Mutating a nanobody against an HPt domain-containing protein

Target, an HPt domain-containing protein: MASEPGPAIDLDHLGIYTQGNRDLELELLTMFLPNAQGYVDAMAEQAEVVHDSEAWWMSAHSLKGVSLGVGAGQLAELAEAAELLRDGAAHRRQEQIAALRSALERVRRFVAELG

Starting nanobody, numbered sequentially rather than by an antibody scheme: QVQLVESGGGLVQAGDSLRLSCAASGRTFIYFISGWFRQALGKEREFVAVIDWDGDITYYTDSVKGRFTISRDNAKNTVYLQMNSLKPEDTAVYYCARSLFFFPAKIRAEDQYNYWGQGTQVTVSS

Predicted starting complex, target first:
Amino acid sequence: MASEPGPAIDLDHLGIYTQGNRDLELELLTMFLPNAQGYVDAMAEQAEVVHDSEAWWMSAHSLKGVSLGVGAGQLAELAEAAELLRDGAAHRRQEQIAALRSALERVRRFVAELG
Amino acid sequence: QVQLVESGGGLVQAGDSLRLSCAASGRTFIYFISGWFRQALGKEREFVAVIDWDGDITYYTDSVKGRFTISRDNAKNTVYLQMNSLKPEDTAVYYCARSLFFFPAKIRAEDQYNYWGQGTQVTVSS
């Protein structure tokens, strides 16, 4: 069993760019959530095709970038793992989607409690 | 927090090359996408090129494909636009821009970009 994941959002990391401004943090995270959801939904659609997909990789890569940016470490790790499944079996890609959805829900709850 | 400063513009002849630079100051945030836009006199500002946070994804408007190359040096917090085979229709003020998030469907939209430079003039005479 893996150890407990770190916080859903590393606010010390995000604070580098927001200078601790809570309104700006909430603005960035509120923009992040629907866009991260969009990447996961796109990946879920592409996972059903079962073949090699540039679109799968681009969505995973984009999710990794935005997750690193806001300090969503677990999402970033899972998105990186998703990149490696570009040529992977469809069932592995589906399992990864479930993990990404769970991690994104963690972030959503964190943001709801922050606001 | 982030100030963007373009440089490298000037007056050149058709067929010449120029390299534009966009340097950012302040605390480094390397997970931005970075883009170049240009605005010719009397026209709306238009998308030229974009590069994602680590350089793996680039896009160009059709009129510059094969002639312009966008690149980035994250150690210097600088993005470049190498412009080869310049044409009079490339004459414009060139602006660099950065976005906090990469949204492929919106890379051409100015409202996607959170930070803008002041612009640098490129003039290409025939």
């Amino acid at each position: 069993m893996a150890s407990e994941p770190g916080p859903a959002i590393d606010l010390d990391h995000l604070g580098i760019y927001t200078q601790g401004n809570r309104d700006l943090e909430l603005e960035l995270l509120t923009m992040f959530l629907p866009n991260a959801q969009g990447y996961v939904d796109a990946m879920a659609e592409q996972a059903e095709v079962v073949h090699d997909s540039e679109a799968w990789w681009m969505s995973a890569h984009s999710l990794k970038g935005v997750s690193l940016g806001v300090g969503a470490g677990q999402l970033a790790e899972l998105a990186e793992a998703a990149e490696l499944l570009r040529d992977g079996a469809a069932h592995r890609r589906q399992e990864q989607i479930a993990a990404l959805r769970s991690a994104l829900e963690r972030v959503r709850r964190f943001v709801a409690e922050l606001g | 927090q982030v100030q963007l400063v373009e440089s490298g513009g000037g007056l050149v002849q058709a067929g010449d090359s120029l390299r534009l630079s966009c340097a950012a100051s302040g605390r480094t945030f390397i997970y931005f996408i970075s883009g170049w836009f240009r605005q010719a006199l009397g026209k709306e500002r238009e998308f030229v090129a974009v590069i994602d946070w680590d350089g793996d994804i680039t896009y160009y408007t059709d009129s510059v494909k094969g002639r312009f190359t966008i690149s980035r040096d994250n150690a210097k917090n600088t993005v470049y636009l190498q412009m080869n085979s310049l044409k009079p229709e490339d004459t414009a003020v060139y602006y660099c821009a950065r976005s906090l998030f990469f949204f492929p469907a919106k890379i051409r939209a100015e409202d996607q970009y959170n930070y803008w430079g002041q612009g640098t003039q490129v003039t290409v005479s025939s």

All structures here are computer models, and every effect on binding is predicted from them rather than measured.

1. Binder Tyr31 rests on target Leu68 and Gly69, binder Asp56 on target His61, and binder Pro104 has no steady partner. If only better binders are worth making, does Tyr31 to Lys, Asp56 to Phe and Pro104 to Tyr qualify? It doesn't; predicted binding goes down. Lys31 keeps the same neighbours, Phe56 shifts to target Trp57 and Tyr104 reaches target Met58, but binder Phe29 loses target Gly69. Lysine may suit its uncharged patch less than a ring does.

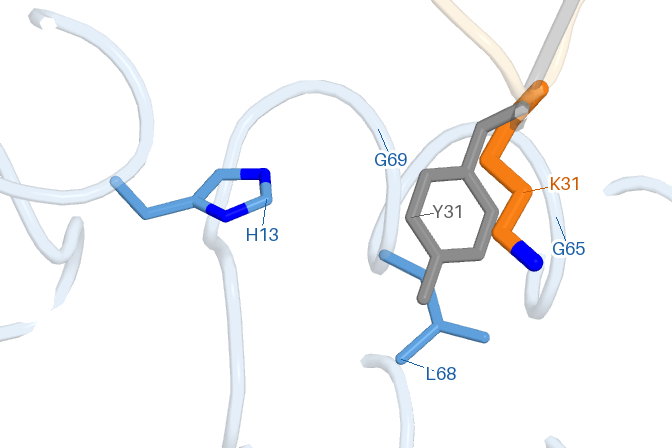
Binder Tyr31 to Lys near target His13, Gly65, Leu68 and Gly69, with the old side chain gray, the new one orange and target residues blue. Each close-up shows one of several predicted models, with close polar atoms joined by dashes; the text counts only contacts that most of the models share.

2. Binder Thr28 grazes target Tyr17, Phe29 covers target Tyr17 and Gly69, and Trp53 lies along target His61, Lys64, Gly65 and Leu68. Is Thr28 to Gly, Phe29 to Thr and Trp53 to Leu an improvement or a regression? A large predicted regression, with no reliable placement on the target. Helical glycines leave shallow hollows that broad rings can cover, so removing these rings probably costs packing.

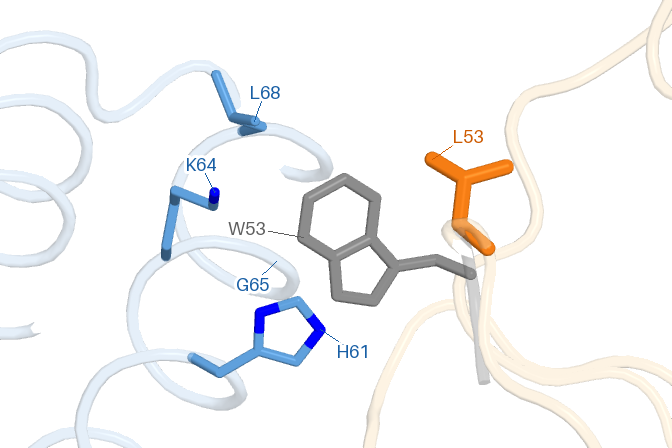
Binder Trp53 to Leu near target His61, Lys64, Gly65 and Leu68.

3. Binder Phe29 contacts target Tyr17 and Gly69, Phe102's backbone hydrogen-bonds to target Tyr39, and Phe103 meets target Asn35 and Tyr39. Will Phe29 to Trp, Phe102 to Leu and Phe103 to Asn make the binder engage more strongly? No, about as strongly, by prediction, so the start remains the baseline. Trp29 and Leu102 preserve the old contacts. Asn103 only brushes target Tyr39, but binder Pro104 settles there and binder Trp53 bonds to the target's His61 backbone, perhaps compensating.

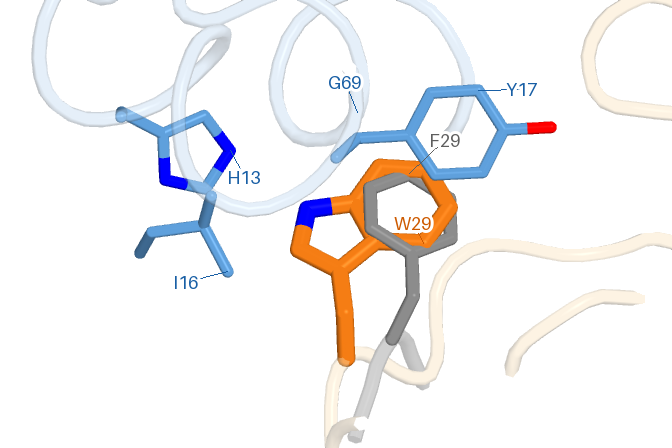
Binder Phe29 to Trp near target His13, Ile16, Tyr17 and Gly69.

4. Binder Phe29 sits on target Tyr17 and Gly69, Ile57 on target Trp57, Met58 and His61, and Leu100 skims target Leu28. Does Phe29 to Val, Ile57 to Gly and Leu100 to Phe earn a place in a budget for improvements? It doesn't; computed binding falls, and the mutant's pose is uncertain. Shrinking positions 29 and 57 plausibly removes useful hydrophobic surface.

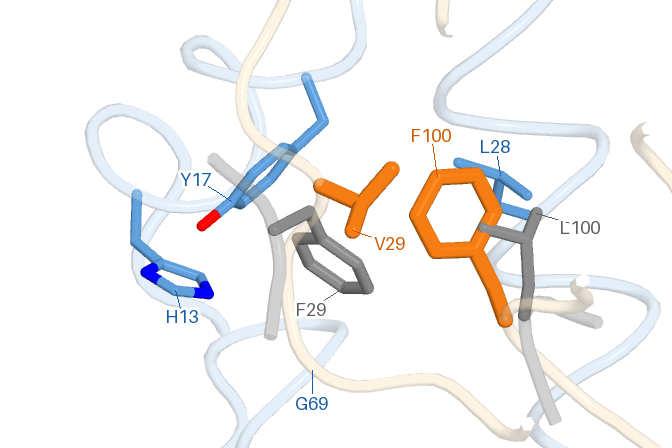
Binder Phe29 to Val and Leu100 to Phe, laid onto the baseline pose, near target His13, Tyr17, Leu28 and Gly69.

5. Binder Tyr31 leans on target Leu68 and Gly69, while Asp54 hydrogen-bonds to target His61 and Phe102's backbone to target Tyr39. Is Tyr31 to Arg, Asp54 to Asn and Phe102 to Leu a step forward or back? Back, in predicted binding, with no dependable pose. Leu102 is tolerated in mutant 3, so suspicion falls on the charge added at 31 or removed at 54.

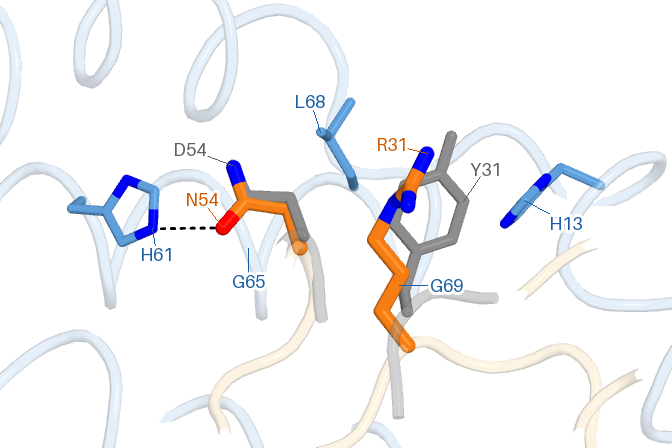
Binder Tyr31 to Arg and Asp54 to Asn near target His13, His61, Gly65, Leu68 and Gly69.

6. Binder Phe102 holds target Tyr39 through a backbone hydrogen bond, and binder Pro104 makes no lasting contact. Will Phe102 to Tyr and Pro104 to Leu strengthen binding? Yes, greatly, in the model, and this mutant becomes the baseline. Tyr102 keeps its bond, adds a backbone bond to target Asn35, hydrogen-bonds to target Ser62 and nestles against Ser62 and Val66. Leu104 fits against target Tyr39, Met58 and Ser62. Elsewhere, binder Arg27 reaches target Ile16 and binder Trp53 bonds to the target's His61 backbone. The added hydroxyl and the longer nonpolar side chain may both contribute.

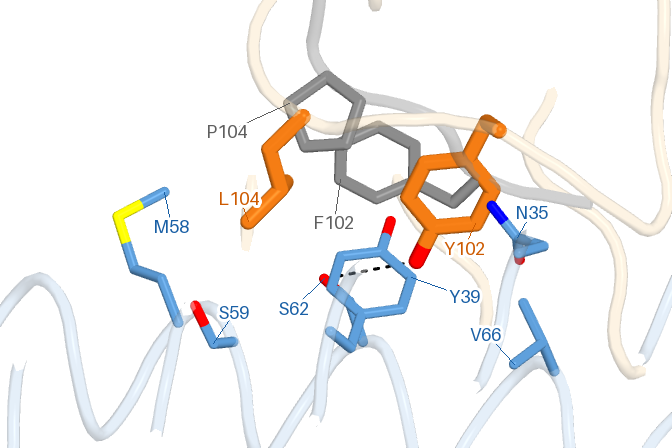
Binder Phe102 to Tyr and Pro104 to Leu near target Asn35, Tyr39, Met58, Ser62 and Val66.

7. Binder Trp53 spans target His61, Lys64, Gly65 and Leu68, and Ile57 meets target Trp57, Met58 and His61. Binder Phe101 sits among target Leu28, Met31, Phe32, Asn35, Val66 and Val70. Is Trp53 to Val, Ile57 to Trp and Phe101 to Ile worth paying for? No; predicted binding drops sharply. Val53 loses steady contact, the binder's Trp57 keeps only target Met58, and Ile101 only target Phe32 and Asn35. Short branched side chains seem unable to fill the space these rings occupy.

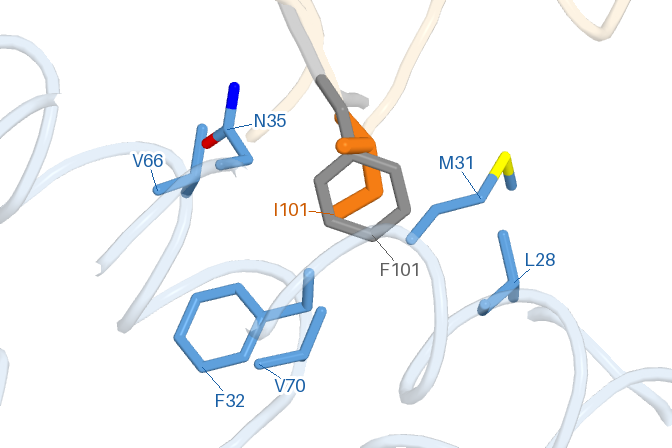
Binder Phe101 to Ile near target Leu28, Met31, Phe32, Asn35, Val66 and Val70.

8. Binder Ser99 and Ala109 have no stable target contacts. Is Ser99 to Ala with Ala109 to Glu an improvement or a regression? Neither; it is predicted to perform on par, and the baseline stands. The new residues also stay off the target, which probably explains the indifference.

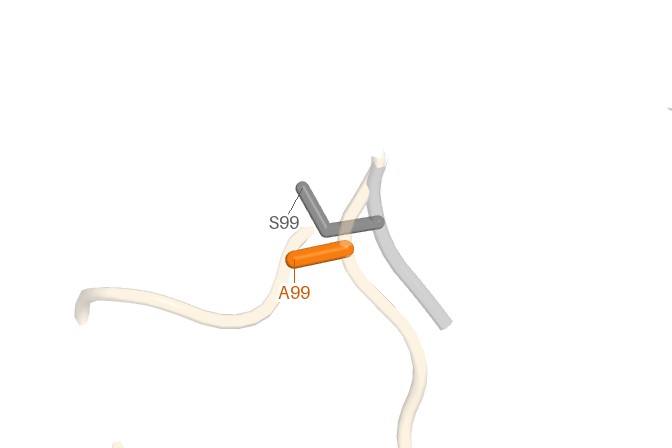
Binder Ser99 to Ala, with no target residue close enough to draw.

9. Binder Asp56 touches target His61, Phe103 touches target Asn35, and binder Ala105 has no regular partner. Will Asp56 to Ser, Phe103 to Pro and Ala105 to Asp tighten the binder's hold? Yes, modelled binding is stronger, and all three enter the baseline. Ser56 touches both Trp57 and His61 of the target, Pro103 just grazes Asn35, and Asp105 stays clear. Binder Phe29 gains target Leu28, while Arg27 leaves target Ile16. Serine may fit better, or proline may stiffen CDR3, but their effects cannot be separated.

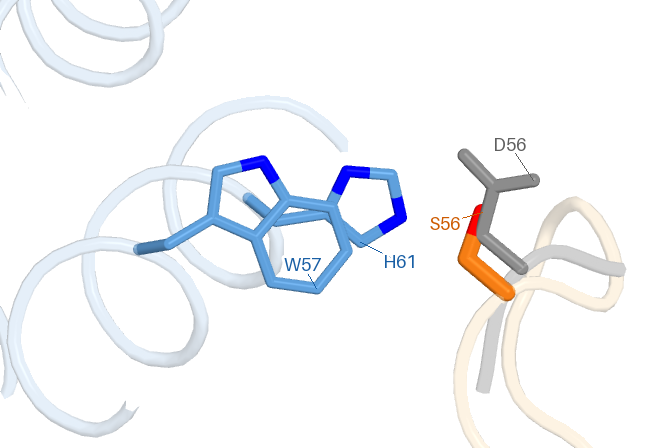
Binder Asp56 to Ser near target Trp57 and His61.

10. Binder Tyr31 covers target Leu68 and Gly69, Asp52 hydrogen-bonds to target His61, and Leu100 brushes target Leu28 and Val66. Does Tyr31 to Gln, Asp52 to Tyr and Leu100 to Phe qualify as an upgrade? It doesn't; expected binding falls steeply. Gln31 disengages, Tyr52 trades the hydrogen bond for packing against target Met58, and Phe100 remains peripheral. Binder Trp53 also loses target Lys64 and its bonds to His61, suggesting that bulk at 52 disturbs its neighbour.

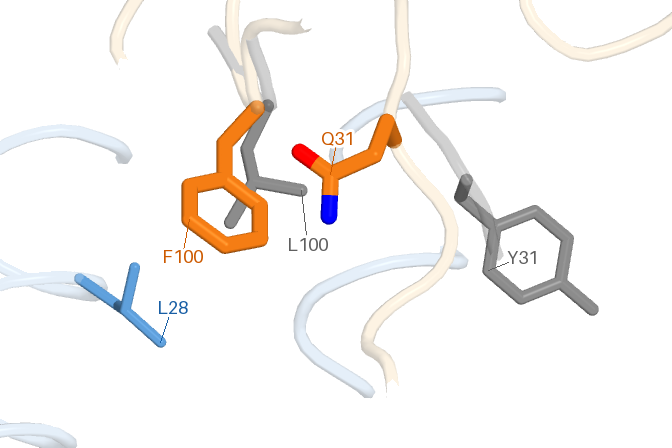
Binder Tyr31 to Gln and Leu100 to Phe near target Leu28, with the baseline laid onto the mutant's pose.

11. Binder Phe29 lies on target Tyr17 and Leu28, Tyr31 on target Leu68 and Gly69, and Phe101 in the largely hydrophobic pocket around target Phe32. Is Phe29 to Ile, Tyr31 to Trp and Phe101 to Val a gain or a loss? A large predicted loss. Ile29 scarcely reaches target Leu28, Trp31 retains only target Gly69, and Val101 only target Met31. Hydrophobicity is apparently not enough without matching size and shape.

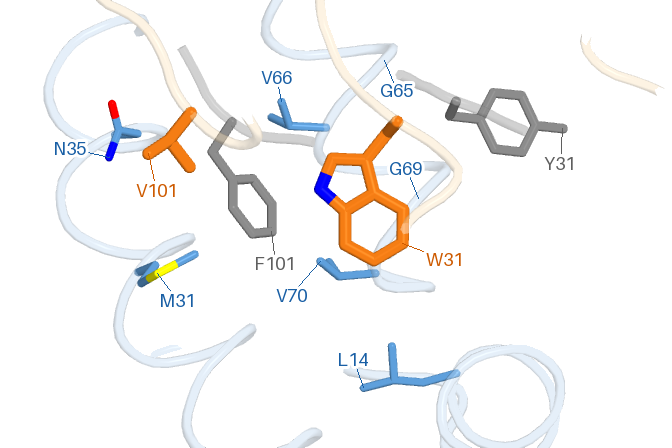
Binder Phe101 to Val and Tyr31 to Trp near target Leu14, Met31, Asn35, Gly65, Val66, Gly69 and Val70.

12. Binder Ile33, Ser99 and Ala109 all lack steady target contacts. Will Ile33 to Leu, Ser99 to Ala and Ala109 to Glu let the binder engage more strongly? Yes, by prediction, and this becomes the baseline. The contacts don't explain it: none of the new residues settles on the target, and binder Tyr102 loses its packing against target Ser62. Mutant 8's flat result points toward Leu33, perhaps through loop shape, although that comparison uses an earlier baseline.

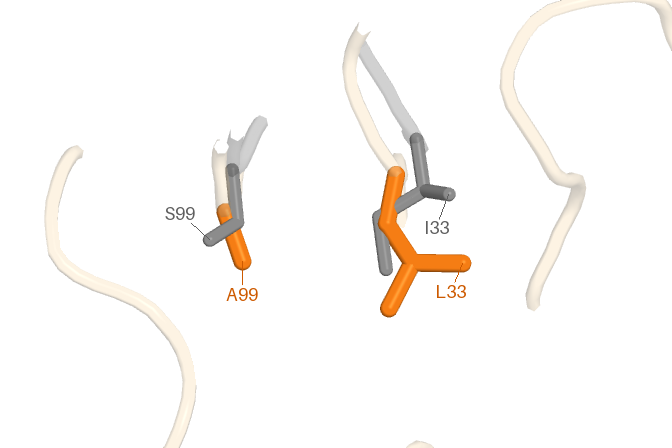
Binder Ile33 to Leu and Ser99 to Ala, with no target residue close enough to draw.

13. Binder Tyr31 meets target Leu68 and Gly69, Phe101 fills its pocket, and Leu104 touches target Tyr39, Met58 and Ser62. Does Tyr31 to His, Phe101 to Ile and Leu104 to Glu merit the expense? No; computed binding declines. His31 keeps its neighbours, Ile101 loses target Val66, and Glu104 loses target Ser62 but adds a backbone bond to Tyr39. Binder Leu100 gains packing, while binder Phe29 and Tyr59 lose some. A looser pocket fit, or a charge beside target Met58, could be responsible.

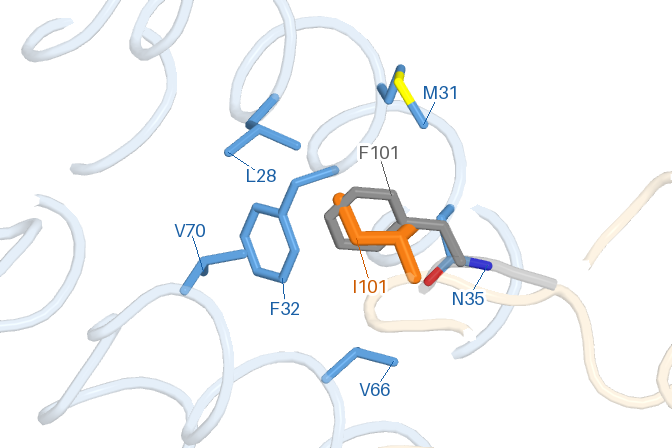
Binder Phe101 to Ile near target Leu28, Met31, Phe32, Asn35, Val66 and Val70.

14. Binder Arg27 hydrogen-bonds to the target's Ile16 backbone, Phe29 contacts target Leu14, Tyr17, Leu28 and Gly69, and binder Asn114 has no steady partner. Is Arg27 to Gln, Phe29 to Tyr and Asn114 to Arg an advance or a setback? Neither; predicted binding is level, and the baseline stays. Gln27 merely brushes target Tyr17, and Tyr29 keeps only target Tyr17 and Gly69. Arg114 forms a salt bridge with target Glu27, which may offset those losses.

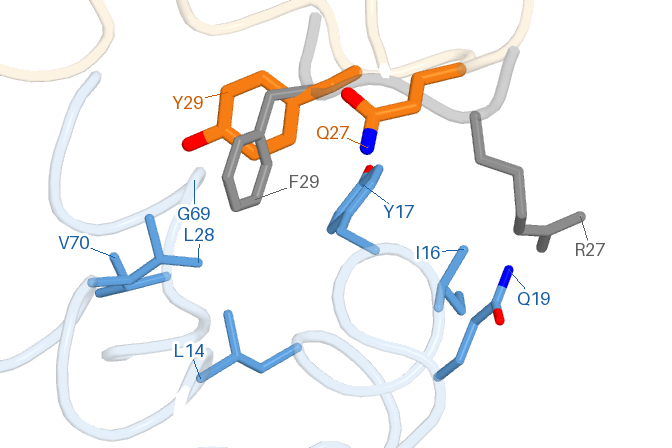
Binder Phe29 to Tyr and Arg27 to Gln near target Leu14, Ile16, Tyr17, Leu28 and Gly69.

15. Binder Phe101 occupies its pocket, Tyr102's backbone bonds to target Asn35 and Tyr39, and Leu104 rests on target Tyr39, Met58 and Ser62. Will Phe101 to Val, Tyr102 to Phe and Leu104 to Trp bind more strongly? No, far less strongly in the model. Val101 touches only target Asn35, and Phe102 loses the bond to that residue. Trp104 hydrogen-bonds to target Ser62 but leaves Tyr39. An underfilled pocket is a likely contributor, as in mutant 11.

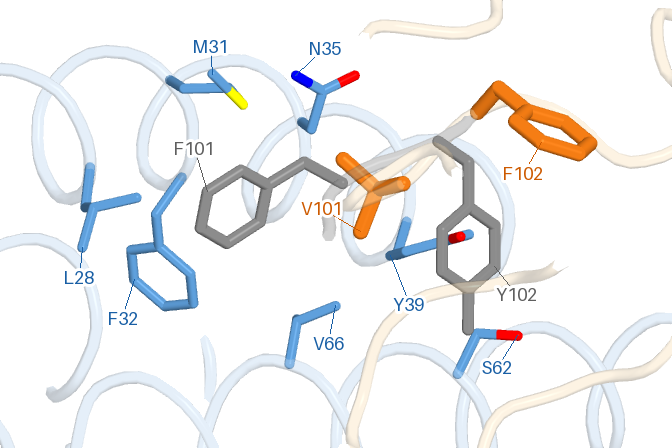
Binder Phe101 to Val and Tyr102 to Phe near target Leu28, Met31, Phe32, Asn35, Tyr39, Ser62 and Val66.

16. Binder Phe29 and Tyr31 together cover target Leu14, Tyr17, Leu28, Leu68 and Gly69, and binder Ile57 meets target Trp57 and Met58. Does Phe29 to His, Tyr31 to Asp and Ile57 to Leu make the cut? It doesn't; predicted binding is much weaker. Leu57 keeps its partners, but His29 and Asp31 come away, with binder Ile30 moving onto target Tyr17 and Gly69. Binder Phe101 and Tyr102 also lose some contact. The polar replacements probably suit this mostly nonpolar surface poorly.

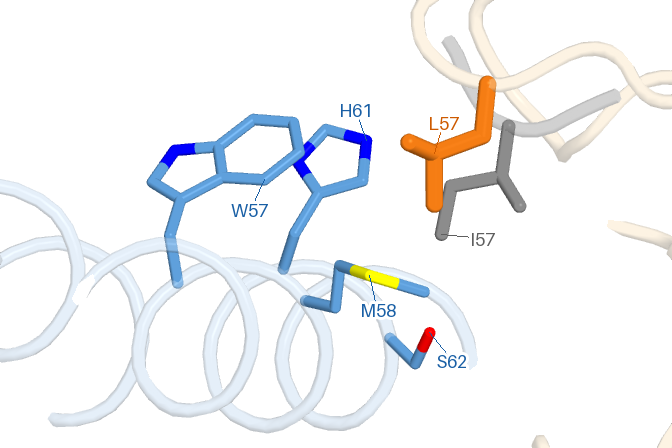
Binder Ile57 to Leu near target Trp57, Met58, His61 and Ser62.

17. Binder Arg27 bonds to the target's Ile16 backbone, Tyr31 lies on target Leu68 and Gly69, and Asp52 bonds to target His61. Is Arg27 to Ser, Tyr31 to Ile and Asp52 to Trp an improvement or a regression? A large computed regression. Ser27 only skims target Tyr17, Ile31 shifts to target Gly65 and Leu68, and Trp52 exchanges target His61 for Met58 and Ser62. Binder Ser56 gains a bond to target His61, but Phe29 loses target Leu14, Tyr17 and Leu28, suggesting that the mutations together unseat CDR1.

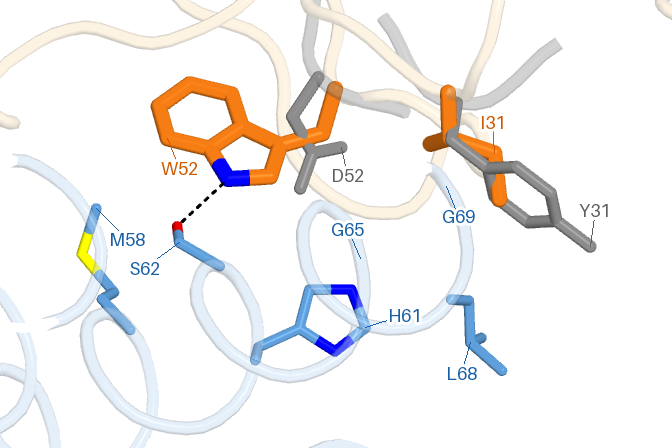
Binder Tyr31 to Ile and Asp52 to Trp near target Met58, His61, Ser62, Gly65, Leu68 and Gly69.

The best design is mutant 12, predicted to bind far better than the start, with a confidently modelled interface. It carries Ile33 to Leu, Asp56 to Ser, Ser99 to Ala, Phe102 to Tyr, Phe103 to Pro, Pro104 to Leu, Ala105 to Asp and Ala109 to Glu.

Its sequence: QVQLVESGGGLVQAGDSLRLSCAASGRTFIYFLSGWFRQALGKEREFVAVIDWDGSITYYTDSVKGRFTISRDNAKNTVYLQMNSLKPEDTAVYYCARALFYPLDKIREEDQYNYWGQGTQVTVSS

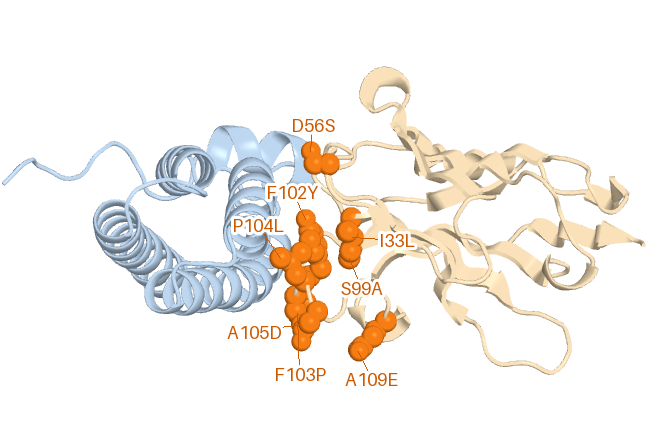
The final complex, with the target pale blue, the binder pale orange and side chains that differ from the start as orange spheres.

Against this target, the predictions favor aromatic rings laid on its helices: binder Phe101 in the pocket around target Phe32 and Val66, Trp53 over target Gly65, and Phe29 and Tyr31 around target Tyr17, Leu68 and Gly69. Other large rings appear tolerable at 29. They also favor binder Asp52 and Asp54 hydrogen-bonding to target His61, with a small Ser56 nearby, and nonpolar packing from binder Ile57 and Tyr59 on target Met58. The largest predicted gain comes from pairing binder Tyr102, whose backbone bonds to target Asn35 and Tyr39, with a hydrophobic Leu104.

Because mutations come in groups, lessons about single positions remain inferences. Still, the predictions argue against smaller aliphatic residues at binder positions 29, 53 and 101, bulky rings at 52, and replacing Tyr31, since every mutant that does any of these fares worse.